Side-chain replacements in a minibinder for YbgC

The target is the acyl-CoA thioester hydrolase YbgC from Planctomycetota: MPADTLLHYSHEFRVAYHQTDGQRRVHHSNYLNFFEDARVEMLRAGGVRYKDVEDSGRLLVVTEMNVQYHAAAEFDDWLRLDVVVTEIRKVRLRHHYDVFRDQTLIASADSTIACVGADGRPKKLPAKFLDLAAHLDQA

The starting binder has 74 residues: GIEVRWAPDGREVTIRASGVRLRDYGPATHSARAELLALMFERLGLPPNQVDLLPPEYDRRARILIVTAAVAPN

The two are predicted to dock like this:
């Protein structure tokens, strides 16, 4: 289901040493980087390179991020990050994120992303995303 | 509608929420998880770090969200 890959994606990765502090715990700020990596790889898996979106004159900028931390993750943990697109509008995307170590919820988050042009003004999302909006609203 | 169901062994509790649109997925998941943690504390005396919050199950077409908490293994 190719269109579904742009709507939900599981991103798996190992926590690197540099992503932890002196107590071997992932610093809370690094979760924002994990969320970004997941969004970029979600696009790639769905056949969309983030670079190509930018080359089309579109910047995807985070305007809001809400994160809840439930447990600590450590160096060398294998994590699964589930990302779900929860809203698509002409110039806006929303996502929900869950980070798991096995069945333990580590963190969850919600984000709002705006699509803007080089001048900072709103610009329509690529047609591929807009075509998916009808599928979200049908459910 | 919201339904709460405990497993027969008393070690798992599920919230089934109906009418959940995809745009409400995040807030509904957060609210259900908070309630599940409260239920585990109230009935079993378990603090959050002894409770696993399992991945949500969401049927977009039926608008049904199912969130489950389980007693964490040692």
């Amino acid at each position: 289901m190719p269109a579904d890959t742009l709507l939900h994606y599981s991103h798996e990765f190992r926590v690197a040493y540099h992503q932890t502090d002196g107590q071997r715990r992932v610093h809370h700020s690094n979760y924002l980087n994990f969320f970004e990596d997941a969004r970029v790889e979600m696009l790639r898996a769905g056949g969309v390179r983030y670079k190509d979106v930018e080359d089309s004159g579109r910047l995807l900028v985070v305007t809001e991020m809400n994160v809840q931390y439930h447990a600590a993750a450590e160096f060398d943990d294998w994590l699964r990050l589930d990302v779900v697109v929860t809203e698509i509008r002409k110039v806006r995307l929303r996502h929900h994120y869950d980070v798991f170590r096995d069945q333990t919820l580590i963190a969850s988050a919600d984000s709002t992303i705006a699509c803007v042009g080089a001048d900072g003004r709103p610009k329509k999302l690529p047609a591929k995303f807009l075509d998916l909006a009808a599928h979200l609203d049908q459910a | 509608g919201i339904e709460v169901r405990w497993a027969p062994d008393g070690r798992e509790v599920t919230i089934r929420a109906s009418g959940v649109r995809l745009r409400d997925y995040g807030p509904a998941t957060h609210s259900a998880r908070a309630e599940l943690l409260a239920l585990m504390f109230e009935r079993l005396g378990l603090p959050p770090n002894q409770v696993d919050l399992l991945p949500p199950e969401y049927d977009r077409r039926a608008r049904i969200l199912i969130v489950t908490a389980a007693v964490a293994p040692n």

The site lies across the target's strands, with neighboring loops and a helix near its C-terminus. The binder faces it with its first helix, third strand and the following loop. Everything said here about structures and binding comes from computed predictions, not measurements. Each mutant is compared with the baseline, the best design so far. Residues belong to the binder unless marked as the target's.

1. What does A38R, in the first helix, do? Result: It is favored by the calculation and becomes the baseline. Neither alanine nor arginine makes a lasting target contact here, so the contacts leave the gain unexplained.

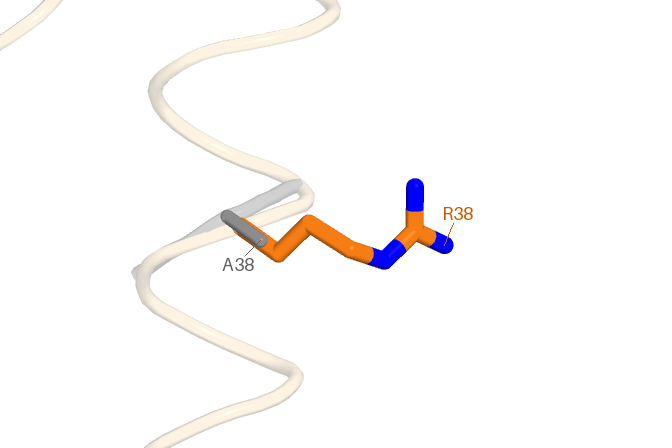
A38R, with no target residue close enough to draw; close-ups show the old side chain in gray, the new in orange and target residues in blue. These views use one predicted model apiece and draw its polar contacts as dashes; only those that persist from model to model count as bonds in the text.

2. How does R23K, in the same helix, compare? Result: The calculation has no real preference, and R23 stays. Lysine keeps a positive charge near target R89, so any repulsion probably persists. The mutant adds a backbone hydrogen bond to target T86, without evident benefit.

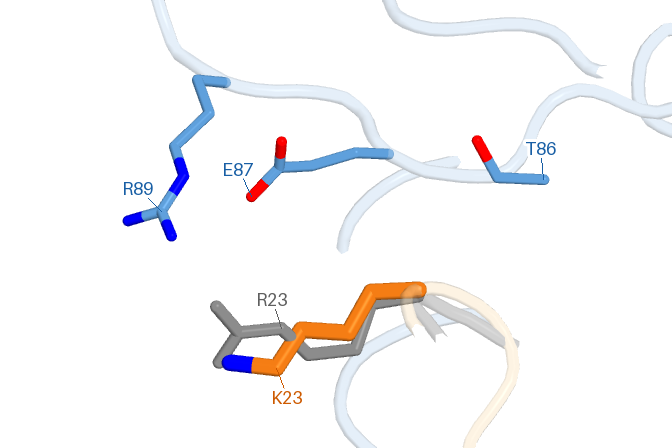
R23K with target T86, E87 and R89.

3. What follows from G26E, a turn further along? Result: The calculation strongly disfavors it, and G26 stays. Glycine only grazes target H96 and D110, while the glutamate mutant has no reliable predicted placement. A longer, acidic side chain may crowd this spot and repel target D110.

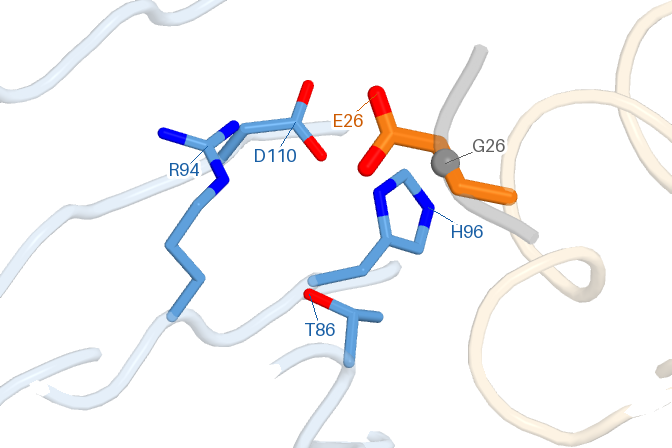
G26E with target T86, R94, H96 and D110.

4. How does L22S/H30R/P55M, spanning the helix and the loop after the third strand, fare? Result: It comes out about level and is not kept. Like leucine, S22 rests against target L136, and it adds a hydrogen bond to that residue's backbone. R30 turns histidine's hydrogen bond with target D110 into a salt bridge and lies against target Q68. M55 keeps proline's contact with target F100 and also reaches target R80 and D82. Individual gains and losses could be cancelling.

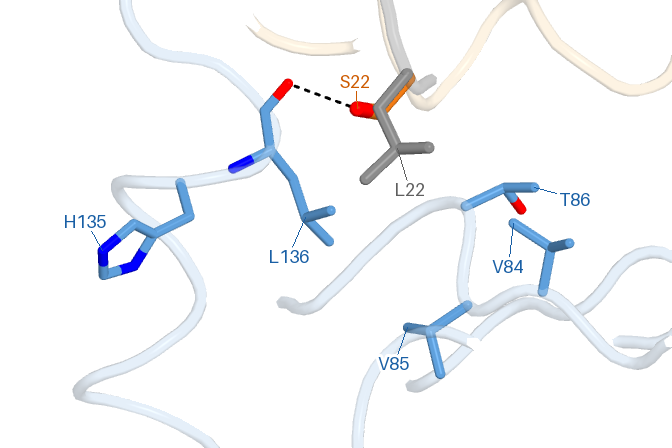
L22S with target V84, V85, T86, H135 and L136.

5. What is the effect of L53F, in the third strand? Result: This replacement is favored and joins A38R in the baseline. Phenylalanine keeps leucine's packing against target L105 and adds a backbone hydrogen bond to target Q103. Elsewhere, D52 meets target Q103, and L22 and R23 engage target T86. The larger hydrophobic side chain may seat the binder a little differently.

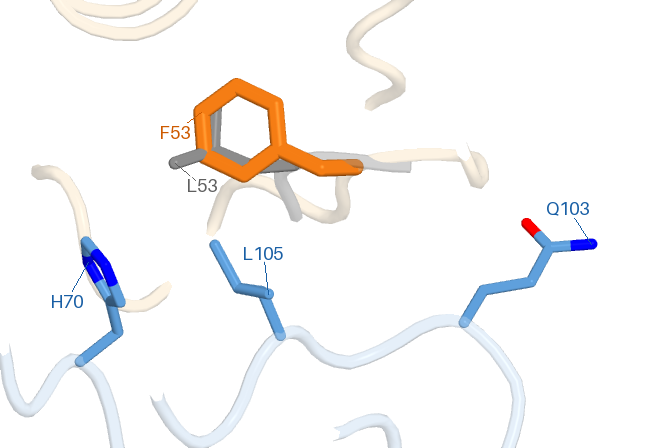
L53F with target H70, Q103 and L105.

6. What happens with R5E/H30E/F53L, which involves the first strand, helix and third strand? Result: The calculation is essentially indifferent, so the baseline stands. Position 5 stays clear of the target. E30 trades histidine's hydrogen bonds to target Q68 and D110 for bonding to target S108, still lying against target H96 but bringing negative charge near target D98. L53 retains target L105 and loses the backbone bond to target Q103.

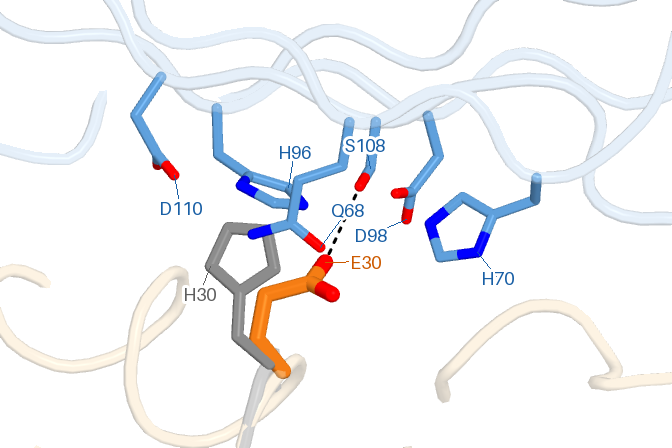
H30E with target Q68, H96, D98, S108 and D110.

7. Does A72R, in a loop near the binder's C-terminus, make a difference? Result: It is neither favored nor disfavored, and is set aside. Alanine has no steady contact, and arginine merely brushes target T104. A backbone hydrogen bond appears between Y58 and target M1 without shifting the outcome.

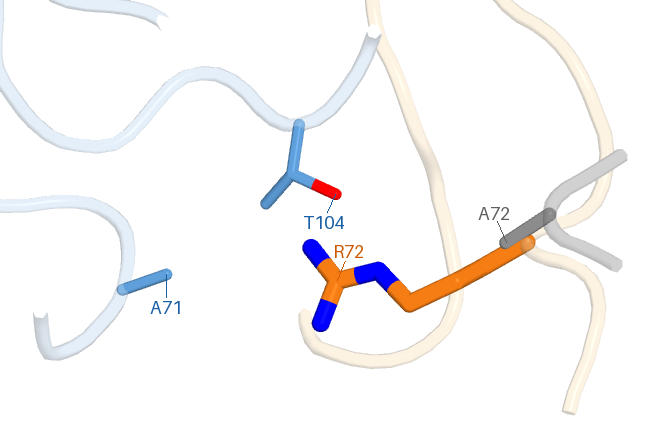
A72R with target A71 and T104.

8. How is L54P, just after the third strand, judged? Result: It is disfavored by the calculation, and leucine remains. Both residues pack against target Q103, but L22, R23 and Y25 lose their contacts with target T86. Proline restricts the backbone and lacks an amide hydrogen, so it may distort the loop and thereby unsettle the helix.

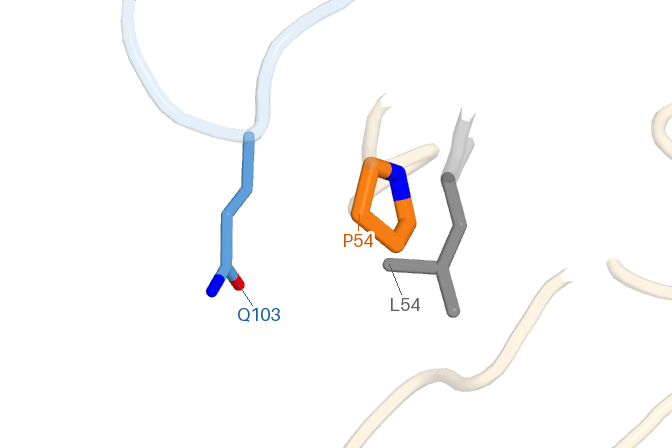
L54P with target Q103.

9. What comes of Y25L, in the helix? Result: The calculation disfavors it heavily, so Y25 is retained. Tyrosine spans target V84, T86 and H96, whereas leucine reaches only target V84. L22 and R23 also part from target T86, and H30 stops packing on target H96. Hydrophobicity alone seems insufficient here; the reach and flat face of the ring probably matter.

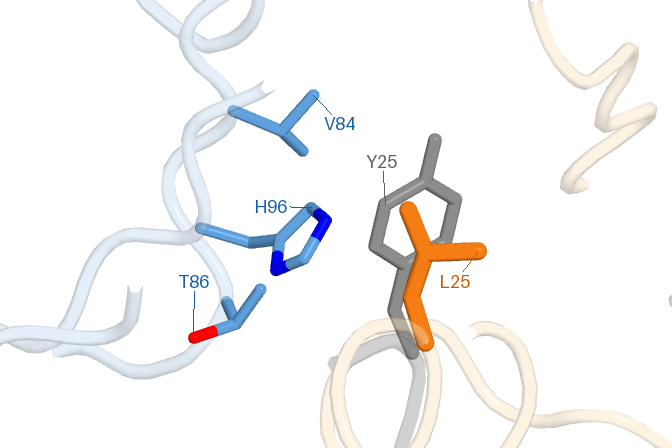
Y25L with target V84, T86 and H96.

10. Where does R23K/R33K/P55L, in the helix and loop, stand? Result: It is strongly disfavored and is discarded. No dependable pose is predicted. In the baseline, R23 bonds to the backbone of target T86, P55 rests on target F100, and R33 pairs with target D98 while lying against target L105. R23K alone was neutral on an earlier baseline, which casts suspicion on the other replacements. Lysine may be a poor stand-in for R33's longer reach and flat guanidinium group, but P55L could also be responsible.

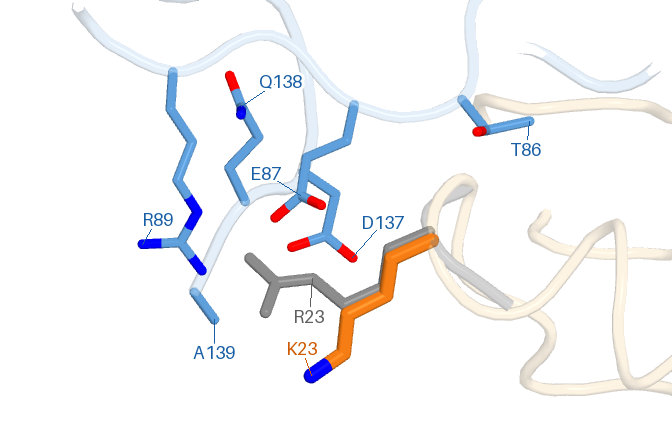
R23K, overlaid on the baseline's pose, with target T86, E87, R89 and Q138.

11. What does D52A, in the third strand, change? Result: The calculation rates the two about equally, and D52 stays. Alanine preserves the packing against target Q103 but gives up aspartate's hydrogen bond to target T104, which therefore seems to contribute little.

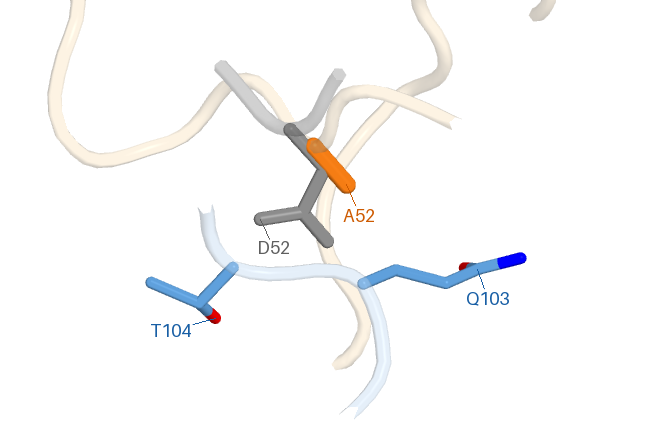
D52A with target Q103 and T104.

12. How does L54Y perform in the loop? Result: No preference emerges, and the baseline is unchanged. Tyrosine lies against target Q103 just as leucine does. The ring appears to fit without finding anything more to hold.

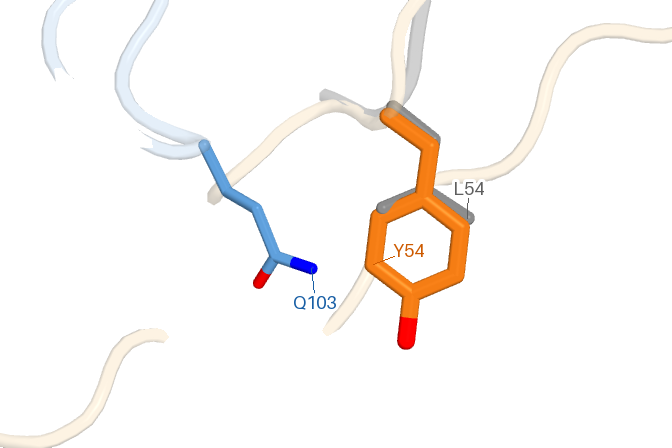
L54Y with target Q103.

13. And L54Q, at the same position? Result: It is about even with the baseline and is not adopted. Glutamine only skims target F100 and Q103, and R23 loses its backbone bond to target T86. Neither that bond nor close packing at position 54 seems essential, which fits a backbone explanation for proline's effect.

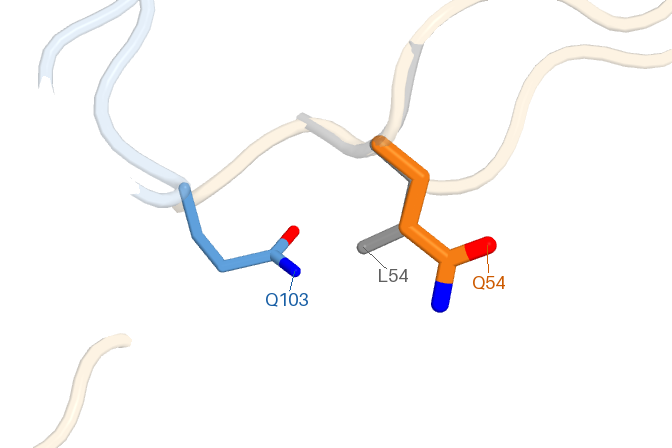
L54Q with target Q103.

14. What does H30T/F53K/P55Y do across the helix, strand and loop? Result: The calculation disfavors it by a wide margin, and it is dropped. The binder shifts position. The short T30 loses the hydrogen bonds to target Q68 and D110 and hardly reaches target H96. K53 leaves target Q103 and L105, Y55 leaves target F100, and L22 and R23 detach from target T86. A charge in place of hydrophobic packing at position 53 is one plausible cause, but no replacement is tested alone.

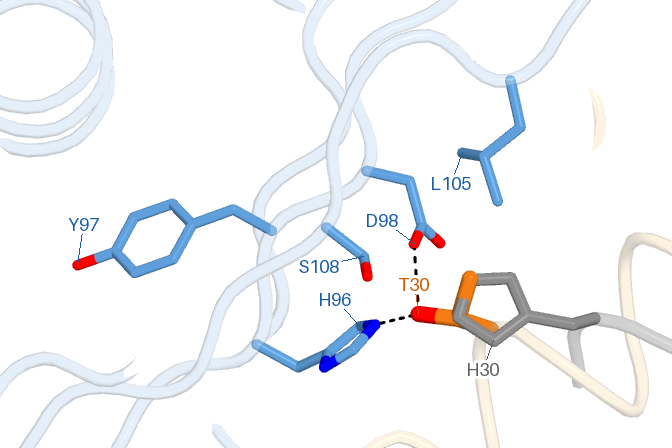
H30T with target H96, D98, L105 and S108, the baseline binder overlaid on the mutant's pose.

15. How does P27R/H30E/F53L, in the helix and third strand, compare? Result: It is a near tie, leaving the baseline in place. Neither residue at position 27 holds a target contact. As in mutant 6, E30 exchanges bonds to target Q68 and D110 for target S108 and sits near the like-charged target D98, while L53 keeps only its packing on target L105. Histidine thus seems replaceable at position 30, at least in these combinations.

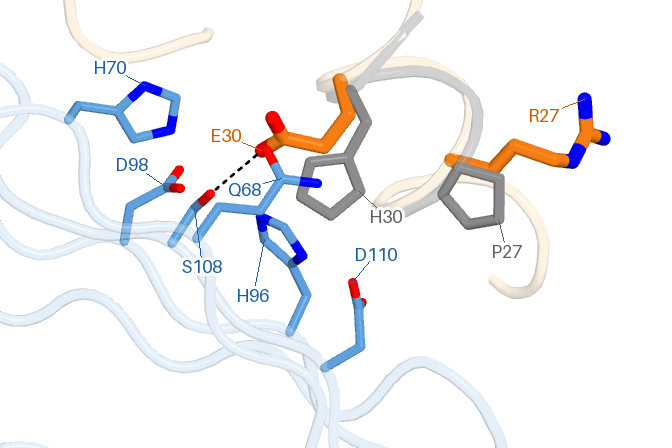
H30E and P27R with target Q68, H96, D98, S108 and D110.

16. What about L54F in the loop? Result: The calculation leans neither way, and L54 stays. Phenylalanine takes over leucine's contact with target Q103. As with tyrosine, the extra aromatic surface brings no predicted advantage.

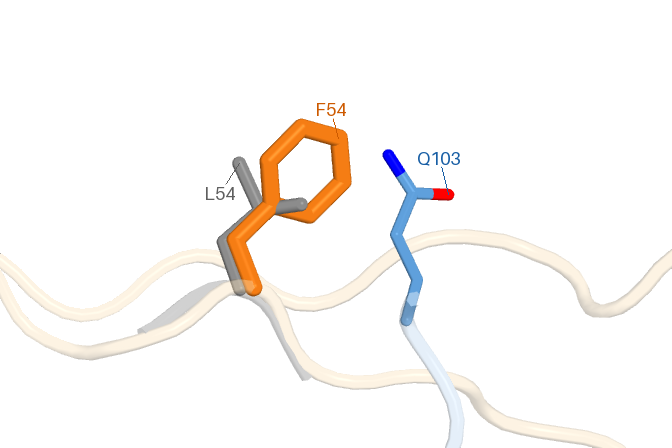
L54F with target Q103.

17. What is the outcome of R33W, in the helix? Result: It is sharply disfavored by the calculation, so R33 is kept. Arginine forms a salt bridge with target D98 and packs on target L105; with tryptophan, the binder cannot be placed with confidence. The rigid, neutral ring cannot supply the charge pairing and may be too bulky. Mutant 10 hints that charge alone might not suffice either.

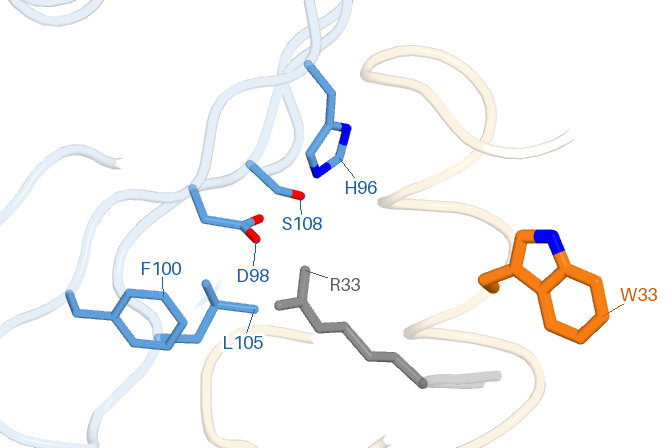
R33W, overlaid on the baseline's pose, with target H96, D98, F100 and L105.

18. How does F53L/R60Q/A72R, in the third strand and two loops, fare? Result: The calculation favors it, and all three replacements enter the baseline. L53 keeps target L105 without the backbone bond to target Q103. Q60 preserves arginine's hydrogen bond to the backbone of target H135 but no longer packs on target L136, and R72 grazes target T104. L22, Y25 and Y58 gain contacts with target M1 or P2, while L22 leaves target T86 and Y25 leaves target V84. The new contacts with the target's N-terminus may help. A72R alone was neutral and R60Q is never tested alone, so the gain belongs to the combination.

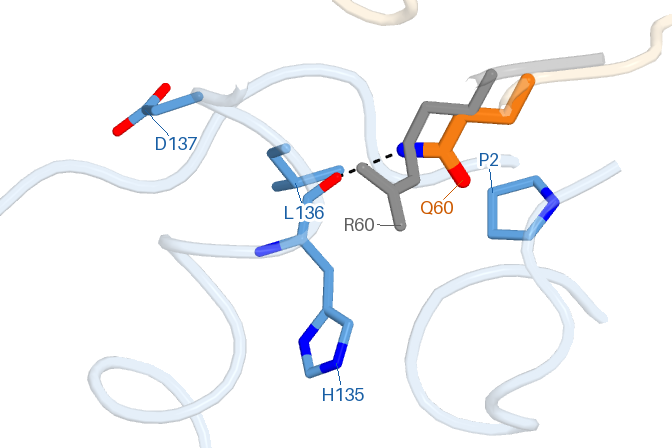
R60Q with target P2, H135, L136 and D137.

19. What does S18R, in the second strand, do? Result: The calculation sees little difference, and serine stays. Neither side chain has a persistent target contact, consistent with a position outside the interface.

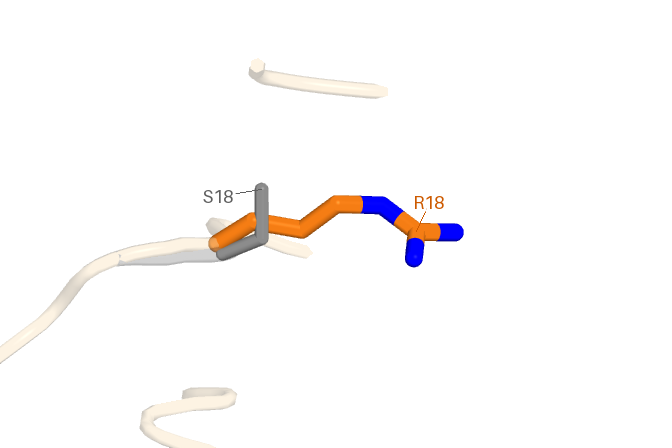
S18R, with no target residue close enough to draw.

The best design overall is mutant 18, which carries A38R/R60Q/A72R and has leucine back at position 53. The calculation strongly favors it over the start and predicts its interface with confidence.

Its sequence is: GIEVRWAPDGREVTIRASGVRLRDYGPATHSARAELLRLMFERLGLPPNQVDLLPPEYDQRARILIVTAAVRPN

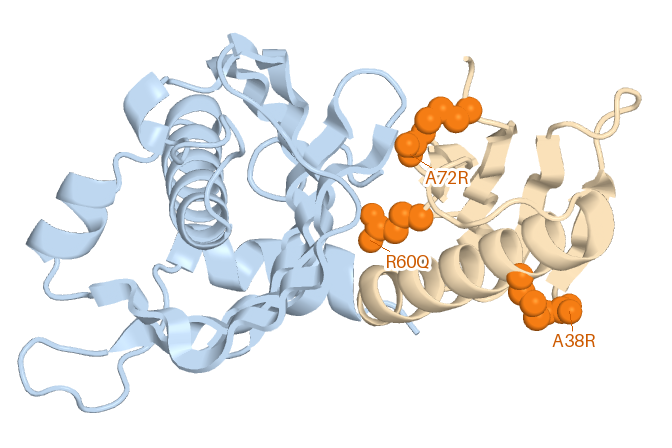
The final complex, with the target pale blue, the binder pale orange and side chains that differ from the start as orange spheres.

For this target, the predictions favor a helix bearing an aromatic ring at position 25 against target H96, glycine at 26, and arginine at 33 to pair with target D98 and cover target L105. Position 30 appears to suit a polar side chain long enough to reach target Q68, S108 or D110. Beyond the helix, they favor leucine or phenylalanine at 53 against target L105, with P55 on target F100. At the rim, L22, Y58, Q60 and R63 meet the target's terminal regions. Arginine is favored at 38 for reasons the contacts do not reveal, while position 52 accepts alanine and 54 accepts leucine, aromatics or glutamine.

The predictions argue against leucine at 25, glutamate at 26, tryptophan at 33 and proline at 54. The combinations R23K/R33K/P55L and H30T/F53K/P55Y are also disfavored, though the blame within each remains unresolved.